# Designing a minibinder against an XRE family transcriptional regulator

The target is an XRE family transcriptional regulator from Enterobacterales.

Target sequence: MKNKIEVSSGNVYEDLDLPDSTTMFLKAQLASKITDIIKDNHYTQNQAAEILGIPQSKLSGLMRGQFRGVSELKMMECLLRLGLDVEIVVREQSSEKKSSSLIPRVIFA

Starting binder sequence: VSRNERLRRKLRELREQVLKAKRYYKGRRGGRNLVQLILNDIEEIFEQEDRRGGRGRYFRRFFRLLRR

Structure prediction before any mutation:
Amino acid sequence: MKNKIEVSSGNVYEDLDLPDSTTMFLKAQLASKITDIIKDNHYTQNQAAEILGIPQSKLSGLMRGQFRGVSELKMMECLLRLGLDVEIVVREQSSEKKSSSLIPRVIFA
Amino acid sequence: VSRNERLRRKLRELREQVLKAKRYYKGRRGGRNLVQLILNDIEEIFEQEDRRGGRGRYFRRFFRLLRR
């Protein structure tokens, strides 16, 4: 459907032709979840930084959108320290082939 | 000339994609901060480009409206 070309894109970085779009979208999802957990548990930033094992200034930046310099593996470690399990599921892509961006899906249960 | 037109088109595309993302993640548990964090990251990229062209005032104003 030509009038639905934009429906398949959920990655703003790719839509704006920004570099590393797949990586940055994945990082954004992980950083968002870290932020949500910290806020939902009402940790102070100092308390959260101690739990995560990182400096408070680095955590503060992450929660404000400064996550480009934080690796996905480090963010997964942060989620583990916050008490979440992390599973990586690799599946075959859907047989319905669309000209679409590579959108990593992060599923939070 | 053509650069200014490409920039305006990118701003329109940014607005549309951010609004789509807000609708997609509305009410989703992991998405409450996702759009805000993405906008903050993208604004920093455009602020760095602003130092060259003087157009960052319009970009910052545009991004503020989207953050509401």
């Amino acid at each position: 459907m030509k009038n639905k070309i934009e429906v398949s894109s959920g990655n703003v970085y790719e839509d704006l032709d920004l570099p590393d779009s797949t990586t940055m979208f994945l990082k954004a999802q992980l950083a968002s979840k870290i932020t949500d957990i910290i806020k939902d548990n009402h940790y102070t930033q100092n308390q959260a930084a101690e739990i995560l094992g990182i400096p408070q200034s680095k955590l503060s930046g992450l929660m404000r959108g400064q996550f480009r310099g934080v690796s996905e593996l480090k963010m997964m470690e942060c989620l583990l320290r916050l008490g979440l399990d992390v599973e990586i599921v690799v599946r075959e892509q859907s047989s319905e082939k669309k000209s679409s961006s590579l959108i990593p899906r992060v599923i939070f249960a | 000339v053509s650069r200014n037109e490409r920039l305006r088109r990118k701003l329109r595309e940014l607005r549309e994609q951010v609004l789509k993302a807000k609708r997609y993640y509305k009410g989703r548990r992991g998405g409450r901060n996702l759009v805000q964090l993405i906008l903050n990251d993208i604004e920093e990229i455009f602020e760095q480009e602003d130092r060259r062209g003087g157009r960052g005032r319009y970009f910052r104003r545009f991004f503020r409206l989207l953050r509401r």

All structures and binding outcomes here are computed predictions, and only experiments could confirm them.

## Along the binder's second helix

What happens when the binder takes on N33K and L37A? The variant ranks worse than the starting design. The binder's N33 had hydrogen-bonded to the target's D36 and K39, while L37 lay against the target's A31, S32 and M63 to G65. Alanine may fill that space poorly and lysine may repel the target's K39, but the variant has no reliable pose to check either idea against.

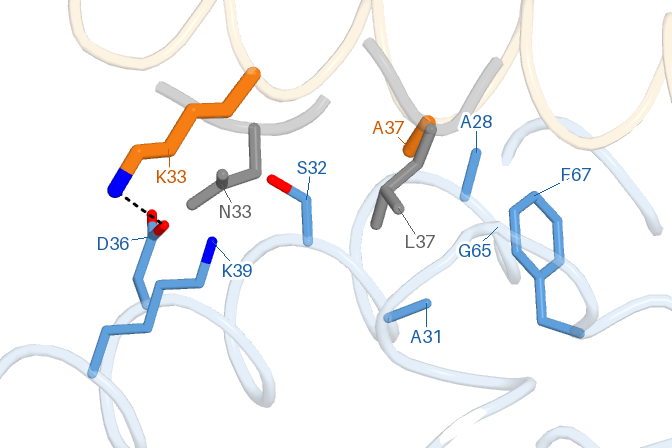
L37A and N33K near the target's A31, S32, D36 and K39, with old side chains gray, new ones orange and target residues blue. Each close-up shows one of several predicted models, with close polar atoms joined by dashes; the description keeps to bonds found in a majority of the models.

How does E44F fare? It ranks better and becomes the running best. The glutamate only grazed the target's Q66, the phenylalanine finds no lasting contact, and the binder's R32 loses its salt bridge to the target's D40. The contacts leave this gain unexplained.

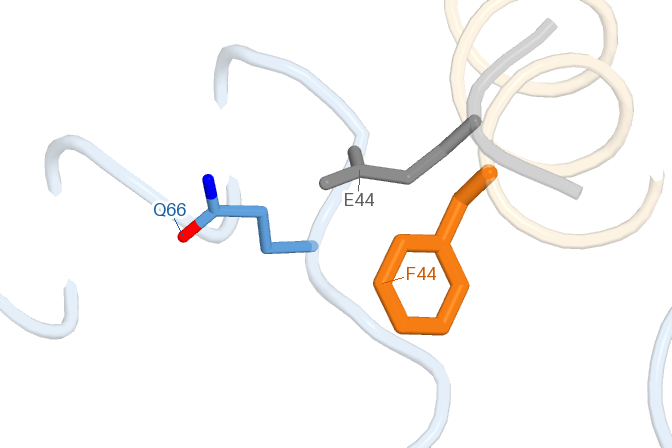
E44F beside the target's Q66.

What do E16I and L34K do together? They rank worse, and the binder's placement becomes uncertain. Its E16 had no stable contact, whereas L34 rested on the target's A28, Q29 and S32. A charge in place of that leucine is the likelier problem.

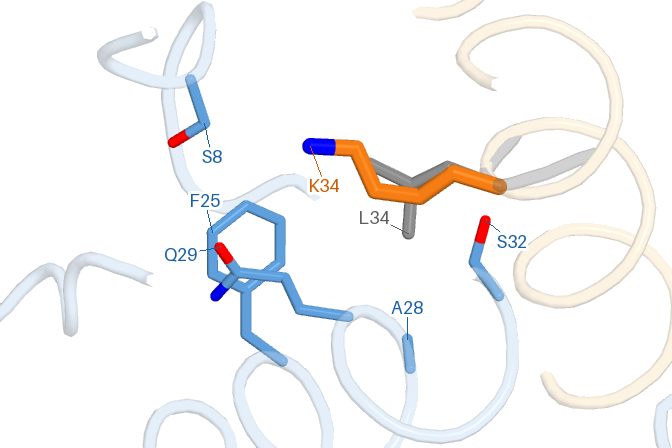
L34K with the target's F25, A28, Q29 and S32.

## Around the target's Y13, L16 and R68

How about E16T with D41Q? This variant ranks worse, with no dependable pose. Position 16 was not engaged, but the binder's D41 had hydrogen-bonded to the target's Y13, leaned on F67 and formed a salt bridge with R68. Glutamine can still hydrogen-bond, but it is longer and lacks the charge.

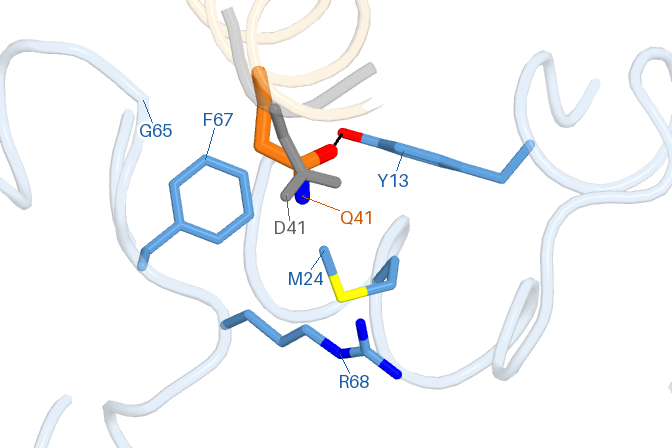
D41Q among the target's Y13, F67 and R68.

Where do L14A and D41K leave the design? It ranks far worse and cannot be placed with confidence. Alanine shortens a first-helix side chain that touched the target's L16, and lysine brings a positive charge to a position that faced the target's R68. Both could contribute.

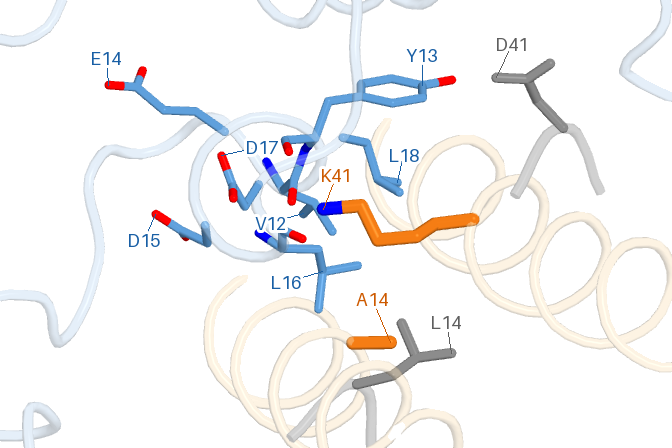
D41K and L14A laid onto the earlier design's pose, with the target's V12, Y13, L16 and L18.

What about D41L alone? It ranks far worse, again without a trustworthy pose. Leucine is similar to aspartate in shape but can neither hydrogen-bond to the target's Y13 nor pair with R68. This isolated mutation suggests that the carboxylate matters, which fits the glutamine and lysine results too.

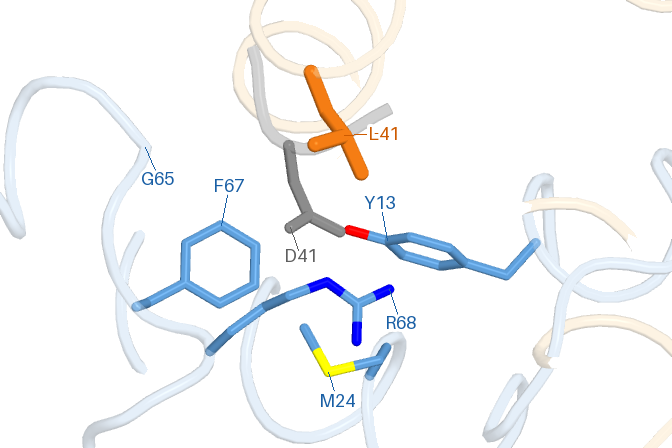
D41L laid onto the earlier design's pose, near the target's Y13, F67 and R68.

What comes of K10R and I42L? The pair ranks better and is carried forward. Position 10 trades a faint contact with the target's L16 for one with L18. The binder's L42 keeps the isoleucine's nonpolar contacts with the target's Y13 and L16 but leaves L18.

Meanwhile, the binder's Q17 reaches the target's L16, and its Y24 and Y25 engage the target's G10, Y25 through a backbone hydrogen bond. A better seated first helix may outweigh some lost contacts around the second, though neither mutation can be credited alone.

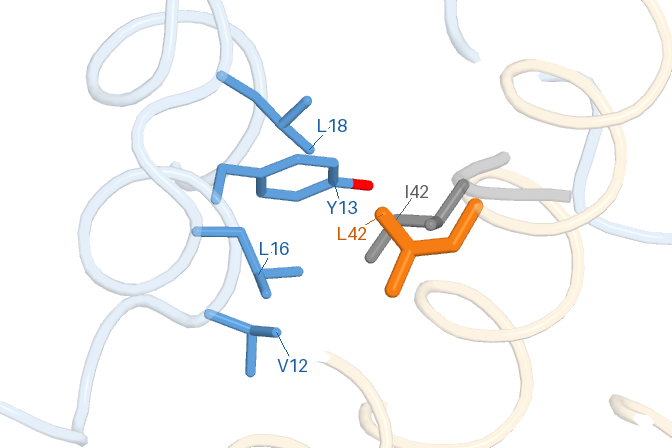
I42L next to the target's V12, Y13, L16 and L18.

## Both helices and the target's N-terminal loop

How does the binder respond to L14F and L37R? It ranks far worse, and no convincing pose emerges. The leucines had sat on the target's L16 and on its A31 and S32, respectively. Phenylalanine may crowd the first site, and a long, charged arginine may fit the second badly.

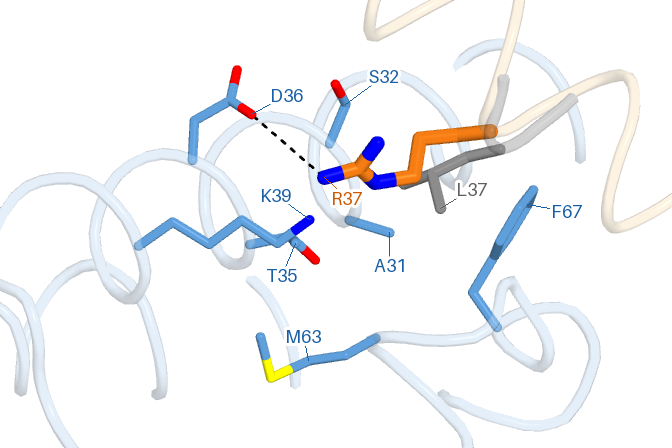
L37R near the target's A31, S32, T35 and K39.

And K20V with Y24Q? The variant ranks far worse, and the binder shifts on the target. Position 20 has no firm contact before or after, but Q24 loses the tyrosine's packing against the target's G10. The binder's Y25 also gives up its hydrogen bond there, and its Q17 leaves the target's L16. Removing the flat aromatic ring plausibly loosens this helix from the loop.

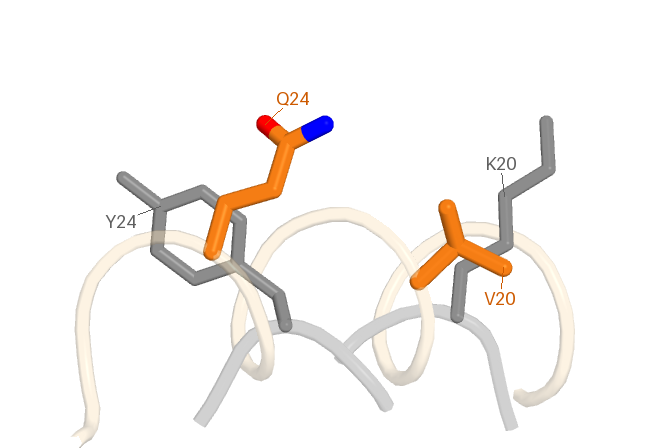
Y24Q and K20V, with the old binder laid onto the new pose and no target residue close enough to draw.

What is the effect of L19K and I45V? Together they rank better, giving a new running best. Position 19 stays clear of the target, so lysine may simply suit it better than a greasy leucine. V45 only brushes the target's R68, which isoleucine had packed against, and the binder's F44 now meets that arginine. The smaller valine may make room for the ring.

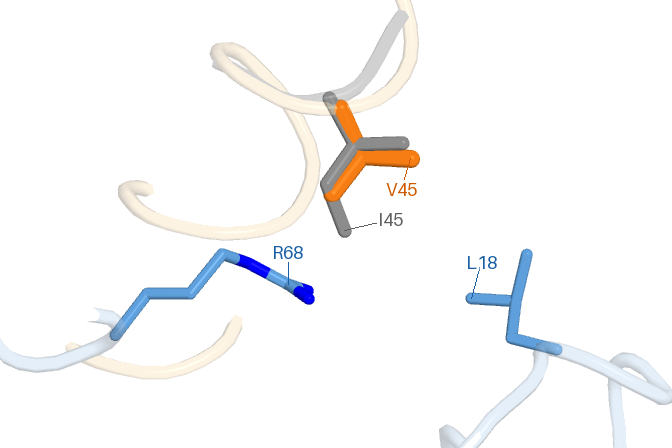
I45V with the target's L18 and R68.

What follows from Y25H and F44K? This combination ranks far worse. Histidine loses the tyrosine's packing and backbone hydrogen bond at the target's G10, and K44 lies against the target's Q66 instead of R68. The binder's N33 also loses hydrogen bonds to the target's S32 and T35. Both aromatic contacts disappear at once, so their shares of the decline are unknown.

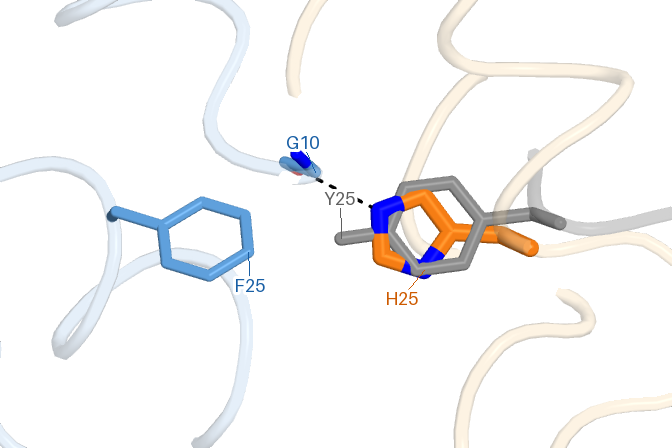
Y25H near the target's G10 and F25.

## The target's helix from A28 to K39

How do K20G and N33G compare with the running best? They rank worse. Position 20 merely swaps a glancing contact with the target's E6 for one with S8. The binder's N33, however, had hydrogen-bonded to the target's S32, T35, D36 and K39, and glycine just skims S32. Losing those bonds probably hurts, as may glycine's tendency to destabilize helices.

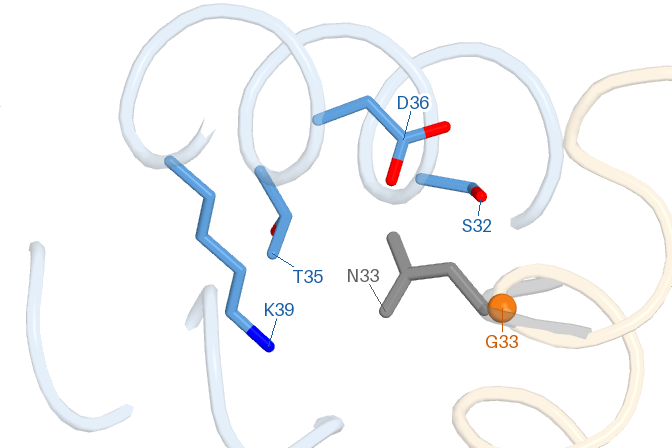
N33G facing the target's S32, T35, D36 and K39.

What if the mutations are A21L and N33T? The variant ranks better and takes over as the running best. L21 loses alanine's light touch on the target's V12. T33 packs against the target's S32, T35 and D36 and retains only the hydrogen bond to D36, so a close fit may serve here in place of a wider polar network.

The first helix adjusts too: the binder's K20 forms a salt bridge with the target's D15, and its Y24 and Y25 move from the target's G10 to S8 and S9. Either mutation could be behind the gain.

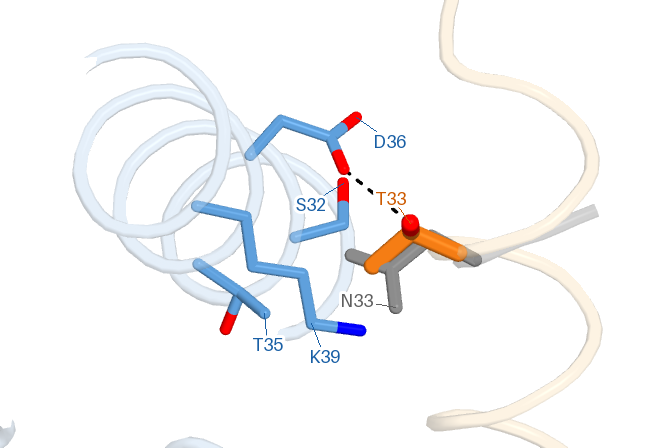
N33T with the target's S32, T35, D36 and K39.

How does L37I paired with N40D turn out? It ranks worse. Isoleucine gives up leucine's contacts with the target's A31 and R64 and picks up A28, M63 and F67. D40 still touches the target's R64 but loses the hydrogen bond to its backbone, perhaps because aspartate lacks asparagine's donor group. The salt bridge from the binder's K20 to the target's D15 also disappears.

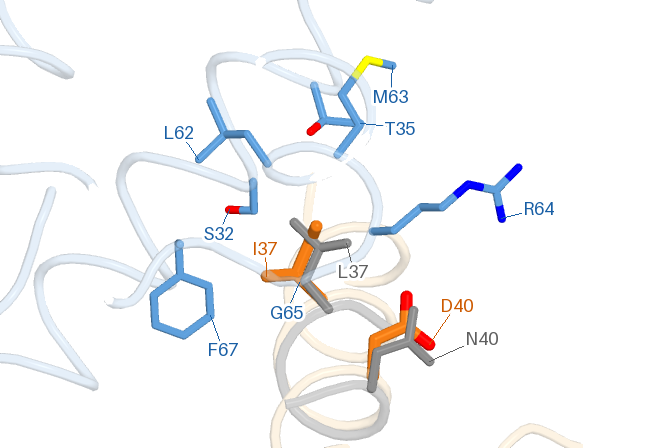
L37I and N40D near the target's S32, M63, R64, G65 and F67.

What about L37Y alongside I38V? The pair ranks worse. Y37 keeps much of leucine's packing and adds hydrogen bonds to the target's T35 and the backbone of L62 and M63. But where I38 nestled against the target's V12, Y13, F25 and A28, the shorter valine makes only faint contact. The new bonds may not repay that lost hydrophobic packing.

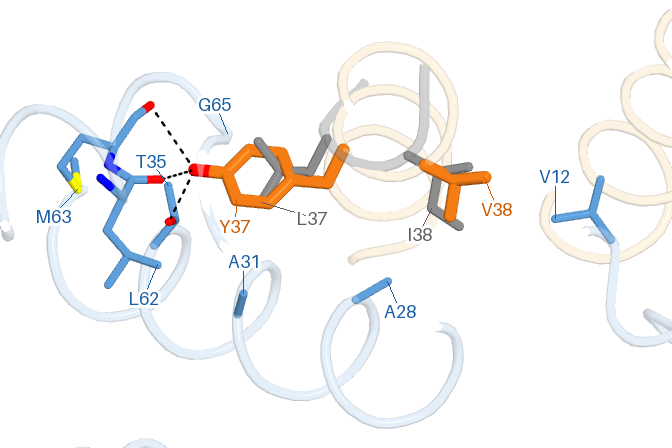
L37Y and I38V among the target's V12, A28, T35, L62 and M63.

How does I38L do by itself? It ranks worse. Leucine retains the target's Y13, F25 and A28 but misses V12. The binder's K20 loses its salt bridge to the target's D15, and the binder's E13 ends up near that same negative charge. Taken with the valine variant, this suggests that both the size and the branching of isoleucine matter.

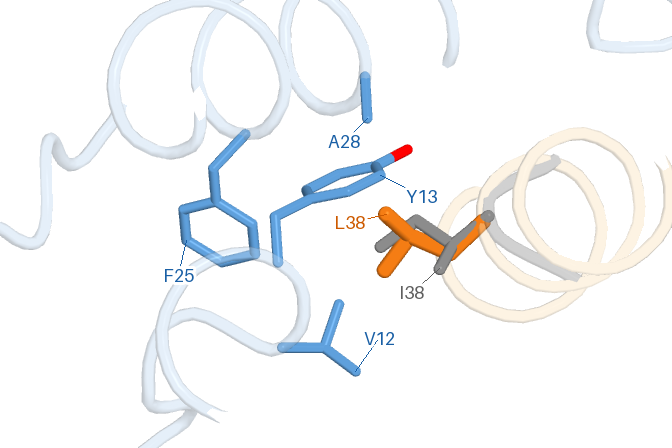
I38L against the target's V12, Y13, F25 and A28.

What happens with E16R and L34E? The variant ranks far worse. Position 16 remains out of contact. E34 still meets the target's Q29 and S32 and gains a backbone hydrogen bond to S32, but it loses leucine's contact with A28. As with lysine earlier, a charge seems poorly suited to this spot, though both variants also changed position 16.

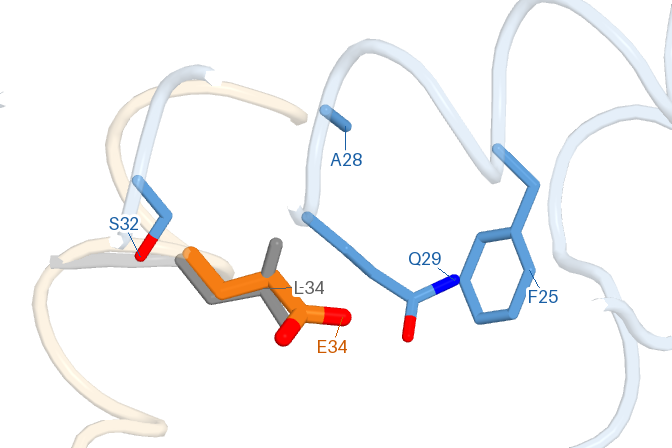
L34E beside the target's F25, A28, Q29 and S32.

## What this target wants from a binder

The best design overall carries K10R, L19K, A21L, N33T, I42L, E44F and I45V. It ranks far better than the start, and its interface is predicted with confidence.

Final binder sequence: VSRNERLRRRLRELREQVKKLKRYYKGRRGGRTLVQLILNDLEFVFEQEDRRGGRGRYFRRFFRLLRR

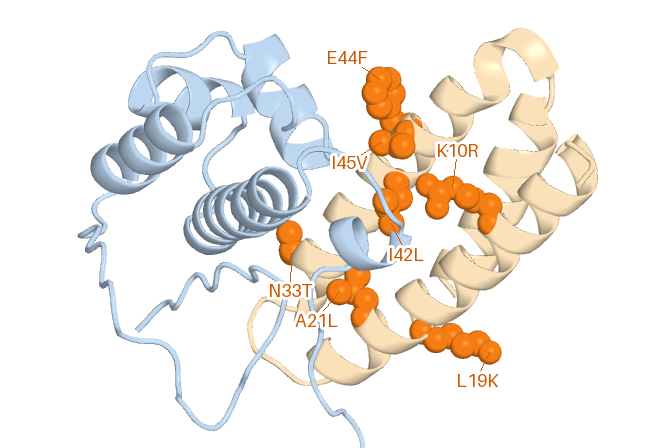
The final complex, with the target pale blue, the binder pale orange and side chains that differ from the start as orange spheres.

The predictions favor a second helix with aspartate at 41, facing the target's Y13 and R68, and isoleucine at 38, against the target's V12, Y13, F25 and A28. Single mutations support both choices. Paired mutations point less directly to leucines at 34, 37 and 42, a compact polar threonine at 33, and asparagine at 40 for the backbone of the target's R64. Phenylalanine is preferred to glutamate at 44, although it has no steady contact in the final model.

On the first helix, the favored design lays L14 and Q17 on the target's L16, pairs K20 with the target's D15, and sets the rings of Y24 and Y25 against the target's N-terminal loop.

The predictions argue against replacing the binder's D41, reshaping its I38, putting a charge at 34 or 37, or removing the tyrosines at 24 and 25. Extra hydrogen bonds are no guarantee of stronger predicted binding when they come with a loss of nonpolar packing.